A binder for this site on the NmrA-like domain-containing protein of Aureobasidium pullulans faced a mixed chemical problem. The helices and loops presented aromatic rings, prolines and methionines alongside basic side chains and exposed backbone, so greasy surface had to be covered without stranding polar groups. All structures and binding effects here were computed rather than measured, and they may be mistaken.

The target sequence: MVKVAIAGGRGHLGATIAETLTDDSRHEYIVLSRGAPKNEKEVQVDYDDISAVTAVLEKHEIHTVISTMLVISEPAAKSETNLVKAAAASKFTERFVQSIWGAPAPAEAAAYMPHIPLRQGVQNELRKTNLEWTQVHNGYFMDYYGLPHLKSHLTPPPFAIDVDNKAATIPGSGDDKMVFTYTYDVARFIAEVLTLPKWDEITTIVGDRVTLNEFVQLAEEARGTKFNVVYDDMDKLKTFQTSELPSHASLYPYFPREKLQYMFAAFGMWVVGGYFNLPKDKAINHKFTNIKPLSVKQMLETSWQNR

The starting minibinder, 70 residues long: MDKEEFYKIVEFLKEMLDNSDLDPEEVEELLKLMKKLHELYKENGEDDEEGSDLYDDVSFKFMMLYFFRI

Backbone model:
């Protein structure tokens, strides 16, 4: 197949993709890292030196770059932009996966979530190139809800539903549909996407699509008990406040309560606005029907039944 | 508040947040530093306008890094 470079391959999702490609003989890969190489797959790069990055891509005959960079600051966005420029200049490189790995957000979120305009800037640079590129929409990562009992490189506590403590703070009515995808299923679909003869600008992956009310019901069935459920309506969410989950207290030593509420309220407003309700009819799942992604029900049973 | 330690932690966190390639072990180390920074800020960080602005920026960006993988 093609030769792949993974930027951010030491990160949570990047490591998941690298692990999956290690087991797939169709693909060869390297990991681009700012730090010193930790193994034979890693190549050290300085993203401020576009010519040097281009030379690495050419030396390894890289056809496709997959970015999993954390684009949360202007220097981080410049690093991904410089990688785009290096890929465009490389004589072997034809494809680029932009670092998105989530869902669309409303246009007004650019005013209160600074990573959104940064990501738009990288996309604008991609549009200036001859690269065939895509961004992956996979919804919310399902992994969070199975931790620590589910195999995952992810670590943060879950949004809205606290399966361990049997509680939920549901944005809106709880009847808005939301896509949840396990990171290893994202990686399995990406390995197949590399084989597609043509890419759309958006690649949609759907693990499972459920409402948060359905999710809670399945979690109650797995845990054998009712949860303590609170609903945060849109009027409250617009003030950037949420009800608290028991898991939030463990975060307060690290993060101010009001900043956590700010972020969770934004996520809640995006759920209510339908931005996590990804279009199943456009999902690349229908092209790769041999992949049976983990369902919310299966994840909850595997992770929590008899606990 | 030990202002020297506060600003050293702020500078280190800003440098690490500019790094697009953090591994899980590095994120765990940054959690420990963020906890220390939060403790130092609570002692009397409000009295320092520059320090308060830096704390707000770094804490928000680190929170986004920690939860970013939607």
């Amino acid at each position: 197949m093609v030769k792949v470079a993974i930027a951010g391959g030491r990160g949570h999702l990047g490591a998941t993709i690298a692990e999956t490609l290690t087991d797939d003989s169709r693909h060869e890969y390297i990991v681009l890292s700012r730090g010193a190489p930790k193994n034979e797959k890693e190549v050290q790069v300085d993203y401020d030196d576009i010519s040097a990055v281009t030379a690495v891509l050419e030396k390894h005959e890289i056809h496709t770059v997959i970015s999993t960079m954390l684009v949360i600051s202007e220097p981080a966005a410049k690093s991904e932009t410089n990688l785009v420029k290096a890929a465009a200049a490389s004589k072997f490189t034809e494809r680029f996966v932009q670092s998105i790995w989530g869902a669309p957000a409303p246009a007004e979120a650019a005013a209160y979530m600074p990573h959104i305009p940064l990501r738009q800037g990288v996309q604008n640079e991609l549009r200036k190139t001859n690269l065939e590129w895509t961004q992956v929409h996979n919804g919310y990562f399902m992994d969070y809800y199975g931790l620590p009992h589910l195999k995952s490189h992810l670590t943060p506590p879950p949004f809205a539903i606290d399966v361990d403590n049997k509680a939920a703070t549901i944005p809106g009515s709880g009847d808005d549909k939301m896509v949840f995808t396990y990171t290893y299923d994202v990686a399995r679909f990406i390995a197949e996407v590399l084989t597609l003869p043509k890419w759309d600008e958006i690649t949609t992956i759907v693990g499972d699509r459920v409402t948060l009310n359905e999710f809670v019901q399945l979690a109650e069935e797995a845990r054998g008990t009712k949860f303590n459920v609170v609903y945060d309506d849109m009027d409250k969410l617009k003030t950037f406040q949420t009800s608290e989950l028991p898991s939030h207290a463990s975060l307060y030593p690290y993060f101010p309560r009001e900043k956590l509420q700010y972020m969770f309220a934004a996520f809640g407003m995006w759920v209510v606005g339908g931005y996590f309700n990804l279009p199943k009819d456009k999902a690349i799942n229908h092209k790769f029907t041999n992949i049976k992604p983990l369902s919310v029900k299966q994840m909850l049973e595997t992770s929590w039944q008899n606990r | 508040m030990d202002k020297e330690e506060f600003y050293k932690i702020v500078e280190f966190l800003k440098e690490m947040l500019d790094n697009s390639d953090l591994d899980p072990e590095e994120v765990e180390e940054l959690l420990k530093l963020m906890k220390k920074l939060h403790e130092l800020y609570k002692e009397n960080g409000e009295d320092d306008e520059e320090g308060s602005d830096l704390y707000d920026d770094v804490s928000f960006k680190f929170m986004m890094l920690y939860f970013f993988r939607i």

Each step made two swaps in the working design, the best binder up to that point.

## Step 1: Lys35Arg and Lys61Gly

The Lys35Arg, Lys61Gly variant was predicted to bind far less tightly than the starting design. Binder Lys35 had rested against target Pro253 and Tyr254, while Lys61 only grazed the target. No reliable pose emerged, though glycine may have destabilized the binder's third helix.

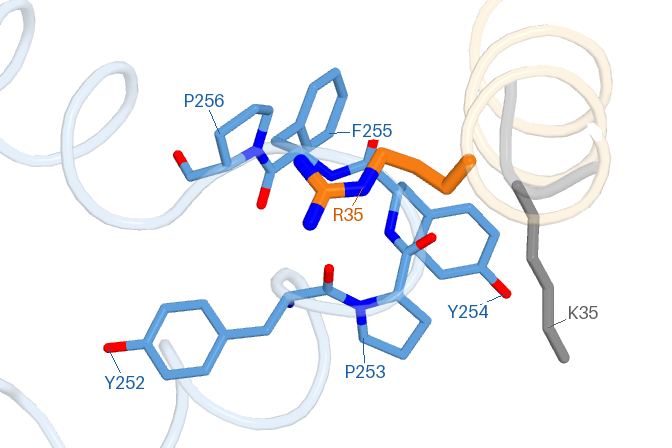
Lys35Arg overlaid on the earlier pose, with the old side chain gray, the new one orange, and target residues Tyr252 to Pro256 blue. Throughout, dashed lines are the polar contacts of just the one model drawn; the text follows the consensus of the predictions, so the two can differ.

## Step 2: Ser59Trp and Phe60Leu

The Ser59Trp, Phe60Leu mutant looked like a setback in the model. In helix 3, tryptophan added target Phe255 to serine's contacts, but leucine kept only target Pro114, giving up Lys259 and Tyr262. Binder His38 also lost a hydrogen bond, so the losses perhaps outweighed the gain.

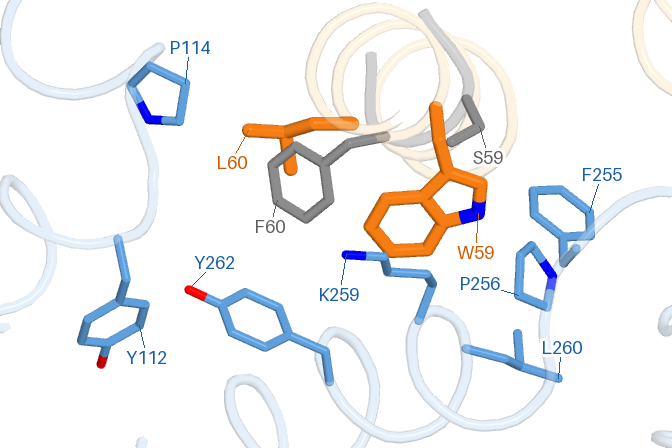
Ser59Trp and Phe60Leu with target Pro114, Phe255, Lys259 and Tyr262.

## Step 3: Leu22Val and Ile70Leu

With Leu22Val and Ile70Leu, the modelled binder engaged the target about as strongly as the working design. Loop position 22 hardly touched the target either way. The terminal leucine traded target Tyr140 and Phe267 for Leu13, Thr68, Trp101 and Phe141, adding backbone hydrogen bonds to His12 and Leu13. Neither swap was kept.

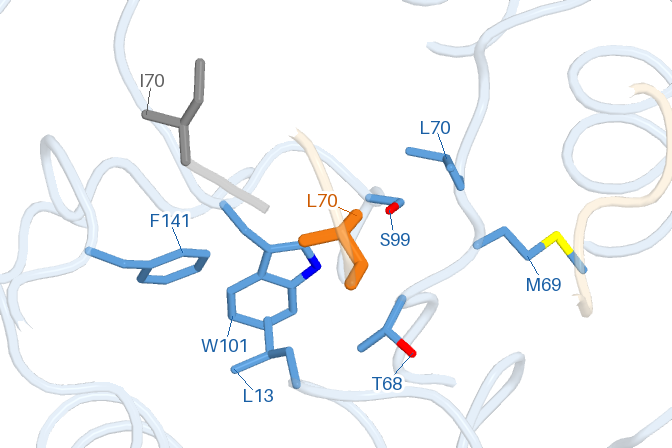
Ile70Leu near target Leu13, Thr68, Trp101 and Phe141, with the old binder overlaid on the new pose.

## Step 4: Asp23Glu and Met63Lys

The Asp23Glu, Met63Lys variant was predicted to bind much more weakly, and could not be placed reliably. Binder Asp23 had formed a salt bridge with target Lys38, and binder Met63 had nestled among target Phe255, Lys259, Leu260 and Met263. A positive charge probably suited that largely greasy pocket poorly.

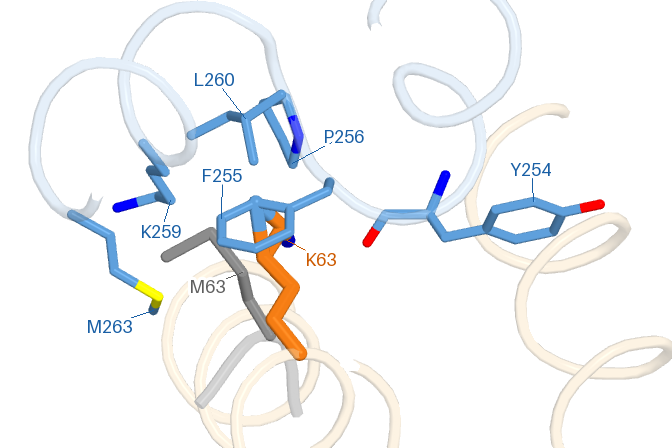
Met63Lys with target Phe255, Lys259, Leu260 and Met263.

## Step 5: His38Tyr and Met63Gln

Honestly, the His38Tyr, Met63Gln mutant looked like a large predicted loss, with no trustworthy pose. Binder His38, in helix 2, had hydrogen-bonded to the backbone of target Tyr252. Tyrosine may have been too long there, or glutamine too polar for the methionine's pocket.

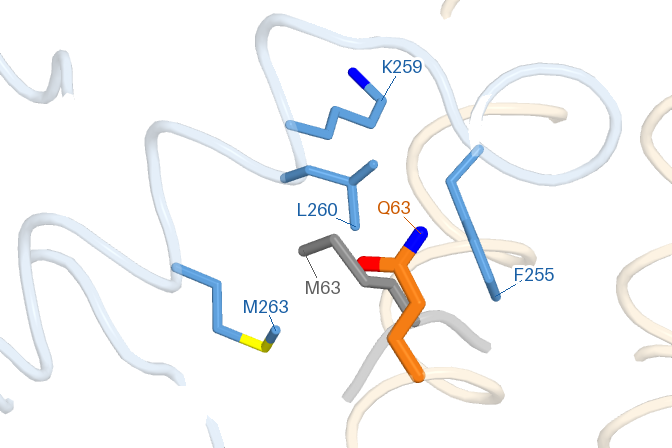
Met63Gln overlaid on the earlier pose, with target Phe255, Lys259, Leu260 and Met263.

## Step 6: Phe60His and Phe67Ile

The Phe60His, Phe67Ile variant was computed to engage the target about as strongly as the working design. Histidine retained target Lys259 and Tyr262. Isoleucine kept target Pro157, Met263 and Phe264 and gained Phe267, apparently offsetting the contacts it lost. The starting design stayed in place.

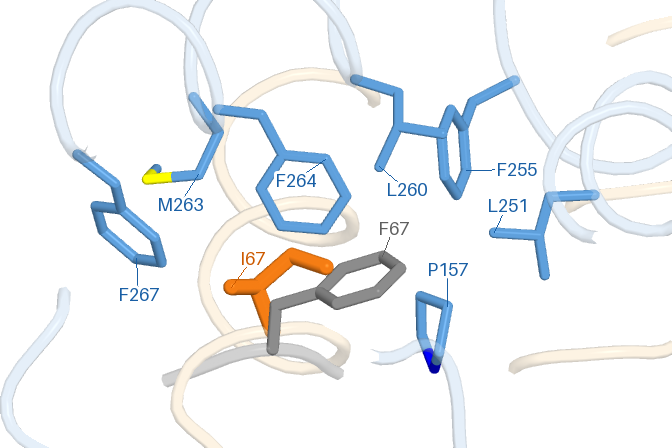
Phe67Ile with target Pro157, Met263, Phe264 and Phe267.

## Step 7: Asp23Ser and Lys35Leu

The Asp23Ser, Lys35Leu variant was expected to bind far less tightly. Serine forfeited the salt bridge to target Lys38, and leucine lost target Tyr254. Binder Arg69 gained a hydrogen bond but approached target Arg119, so charge repulsion may have added to the cost.

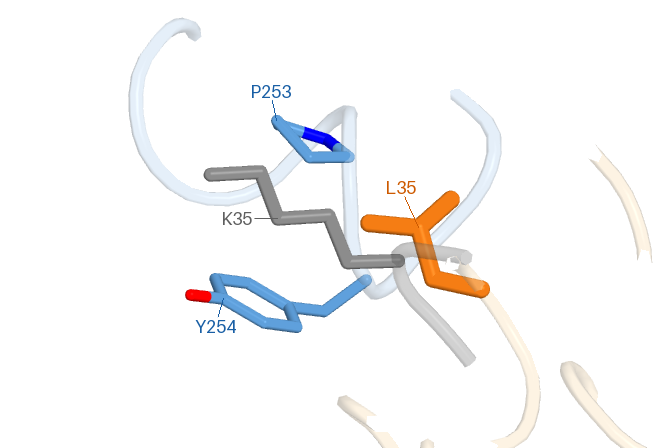
Lys35Leu with target Pro253 and Tyr254.

## Step 8: Leu31Tyr and Tyr66Gln

The Leu31Tyr, Tyr66Gln mutant looked like an improvement in the model and became the working design. Both positions let go of target Phe255, with the new tyrosine remaining against Tyr254 and the glutamine against Pro157. Meanwhile, binder His38 and Phe62 picked up target Tyr254. Better seating around that ring might explain the gain, though neither swap could be credited alone.

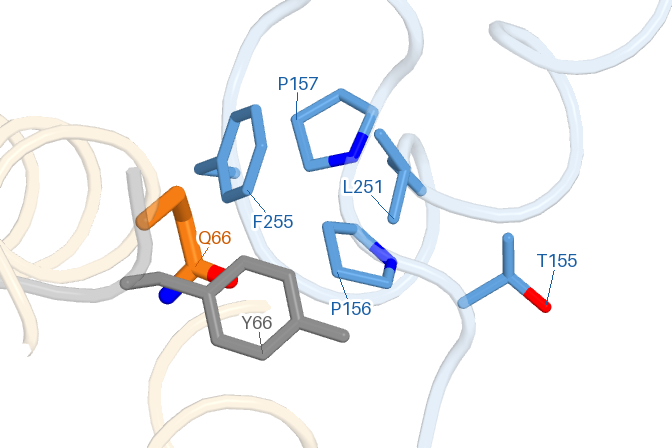
Tyr66Gln with target Thr155, Pro156, Pro157 and Phe255.

## Step 9: Phe67Ser and Phe68Asn

With Phe67Ser and Phe68Asn, predicted engagement was weaker than for the new working design. Both rings, at the end of helix 3, had covered target Met263 and Phe267. Serine still reached those two but lost target Pro157, Leu260 and Phe264, and asparagine made almost no contact. Small polar groups presumably covered this hydrophobic patch less well.

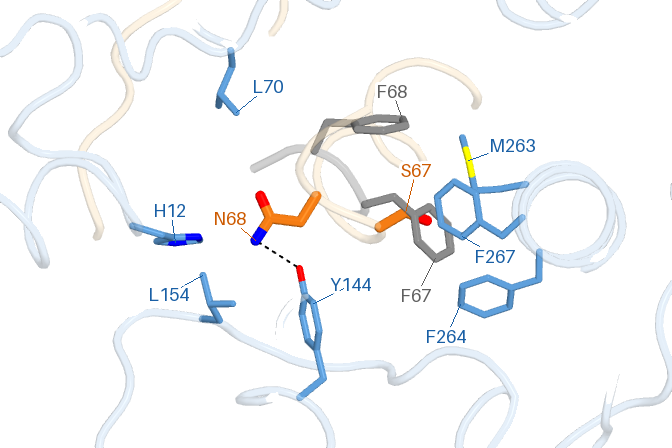
Phe67Ser and Phe68Asn with target Leu70, Met263, Phe264 and Phe267.

## Step 10: His38Leu and Leu65Arg

The His38Leu, Leu65Arg variant was predicted to bind much less tightly. Leucine could not supply histidine's hydrogen bond to target Tyr252 and touched only Pro253. Arginine still lay against target Leu70, but binder Ser20 and Asp23 lost contacts, so the damage may have been spread across the interface.

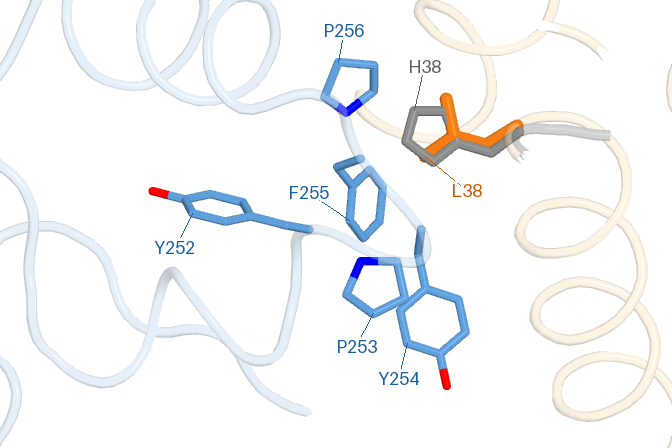
His38Leu with target residues Tyr252 to Pro256.

## Step 11: Pro24Ile and Phe67Leu

The Pro24Ile, Phe67Leu mutant looked like a major setback in the calculation, which gave no dependable pose. Binder Pro24 had only brushed target Arg10, but its rigidity may have shaped the start of helix 2. Leucine also replaced a well-packed ring, leaving the cause unresolved.

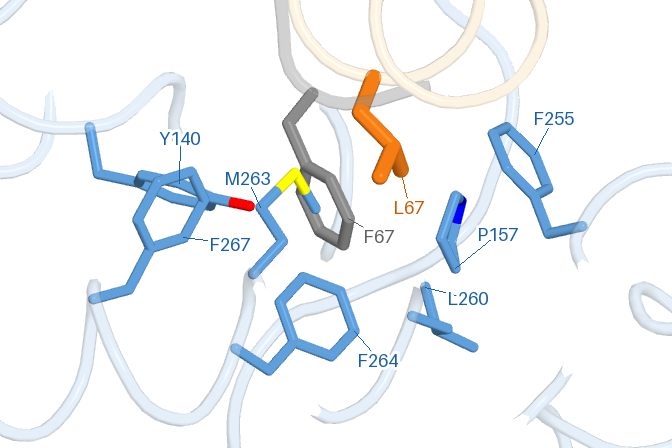
Phe67Leu with target Pro157, Leu260, Met263 and Phe264.

## Step 12: Asp21Glu and Glu28Gly

The Asp21Glu, Glu28Gly variant was computed to engage the target far less strongly, and its placement was uncertain. Binder Asp21 had hydrogen-bonded to the backbone of target Arg34, while binder Glu28 had no consistent partner. The longer acid might have overshot, or glycine might have loosened helix 2.

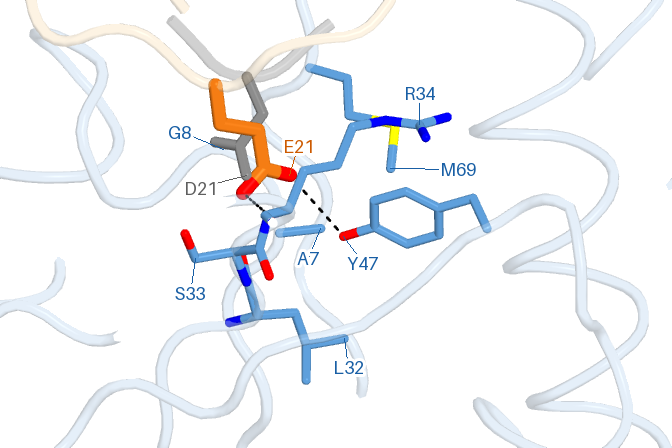
Asp21Glu with target Leu32, Ser33 and Arg34.

## Step 13: Ser20Ala and His38Tyr

The Ser20Ala, His38Tyr variant had much weaker predicted binding and no convincing pose. Binder Ser20 had sat against target Met69 and Ala76, pairing backbones with Leu70. Losing its hydroxyl may have mattered, although tyrosine at 38 had now accompanied a large loss twice.

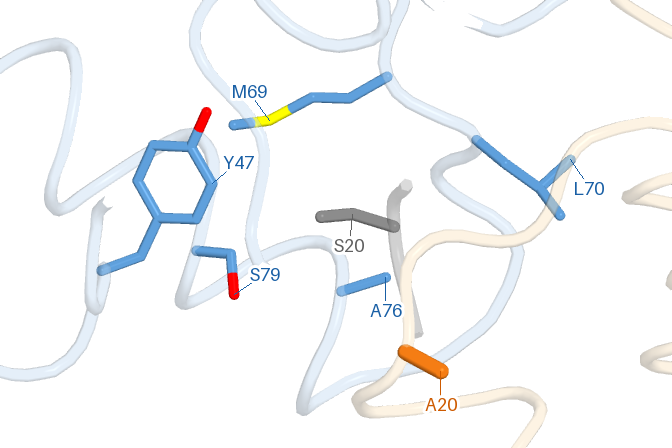
Ser20Ala overlaid on the earlier pose, with target Met69, Leu70 and Ala76.

## Step 14: Asp21Ser and Gln66Glu

The Asp21Ser, Gln66Glu mutant looked like a move backward in the model. Serine lost the hydrogen bond to target Arg34, and glutamate only skimmed target Pro157. The former was perhaps too short, and the latter costly to strip of water.

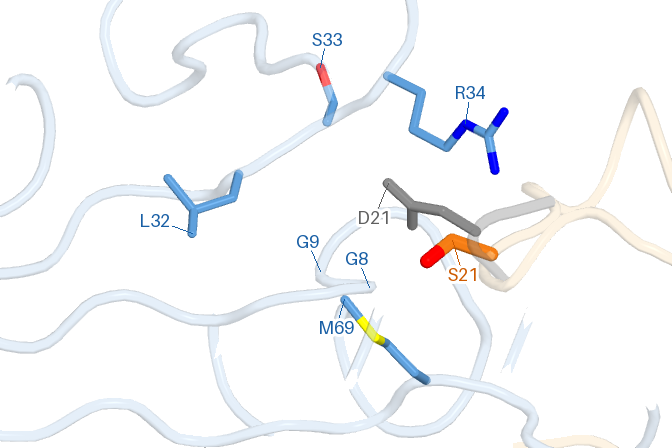
Asp21Ser with target Gly8, Arg34 and Met69.

## Step 15: Ser20Arg and Phe62Tyr

With Ser20Arg and Phe62Tyr, predicted engagement fell sharply, and the pose was unreliable. Arginine was plausibly too bulky for serine's niche. Binder Phe62 had leaned on target Tyr254 and Phe255, where an added hydroxyl could also have interfered.

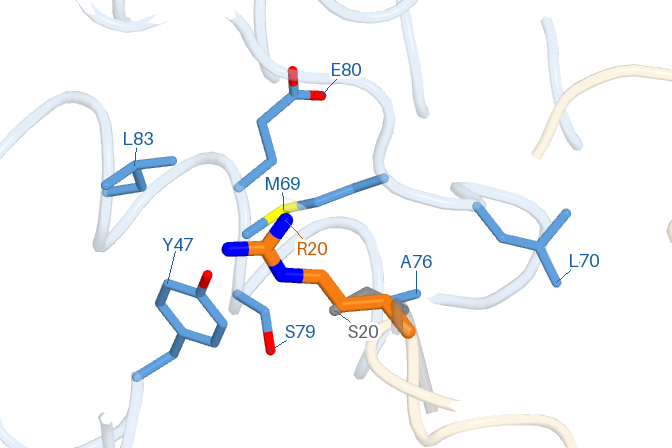
Ser20Arg overlaid on the earlier pose, with target Met69, Leu70 and Ala76.

## Step 16: Met34Lys and Ile70His

The Met34Lys, Ile70His variant was predicted to bind more tightly and became the working design. In helix 2, methionine had scarcely reached target Tyr254, whereas lysine lay against it and hydrogen-bonded to its backbone and that of Pro253.

Binder Ile70 had by now settled against target Leu13, Thr68, Trp101 and Phe141. Histidine kept Thr68 and Trp101 and hydrogen-bonded to the backbone of target Ile100, while its main chain paired with target His12, Leu13 and Gly14. Both swaps seemed to satisfy backbone groups that nonpolar side chains could not, but their separate contributions remained unknown.

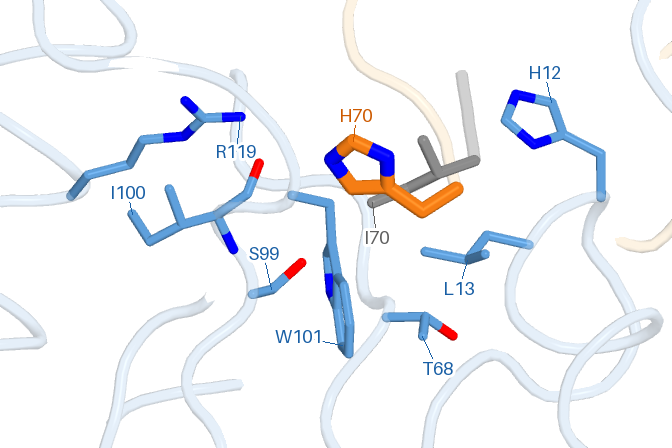
Ile70His with target His12, Thr68, Ile100 and Trp101.

## Step 17: Asp23Asn and Phe67Leu

The Asp23Asn, Phe67Leu mutant looked like a large predicted loss and was dropped. Neutral asparagine gave up salt bridges to target Arg10 and Lys38, and leucine lost target Pro157 and Leu260. Lost charge pairing and thinner packing could both have contributed.

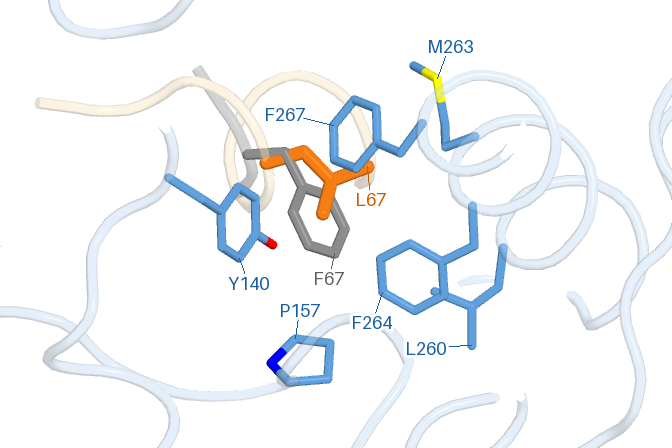
Phe67Leu with target Pro157, Leu260, Phe264 and Phe267.

## What the target favored

The best design came from step 16 and carried Leu31Tyr, Met34Lys, Tyr66Gln and Ile70His. Its interface was modelled with confidence, and its predicted binding was far better than at the start.

Its sequence: MDKEEFYKIVEFLKEMLDNSDLDPEEVEELYKLKKKLHELYKENGEDDEEGSDLYDDVSFKFMMLQFFRH

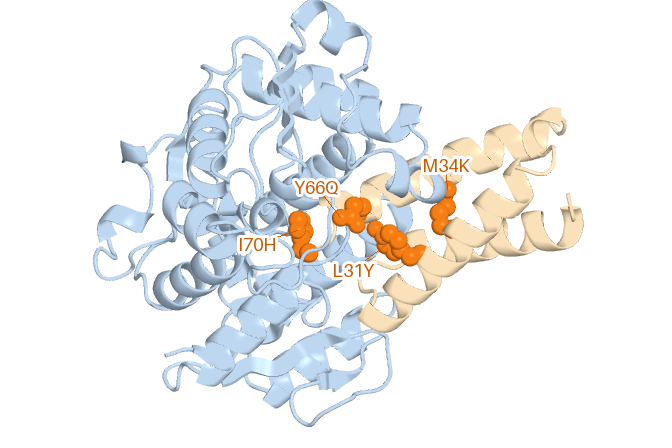
The final complex, with the target pale blue, the binder pale orange, and side chains changed from the start as orange spheres.

Because swaps came in pairs, preferences at single positions remained inferences. The predictions favored a hydrophobic face on helix 3, built from binder Phe60, Phe62, Met63, Met64, Phe67 and Phe68. Histidine at 60 with isoleucine at 67 was tolerated, yet both variants with leucine at 67 fared badly, so greasiness alone was no guarantee.

Around that face, they favored a small serine at binder position 20, aspartates at 21 and 23 beside the target's basic residues, and Tyr31, Lys35 and His38 against target Pro253 to Phe255. Binder Lys34, Gln66 and His70 supplied side-chain hydrogen bonds to target backbone. The predictions argued against polar replacements at 63, removing both rings at 67 and 68, bulk at 20, a neutral residue at 23, and glycine within the helices.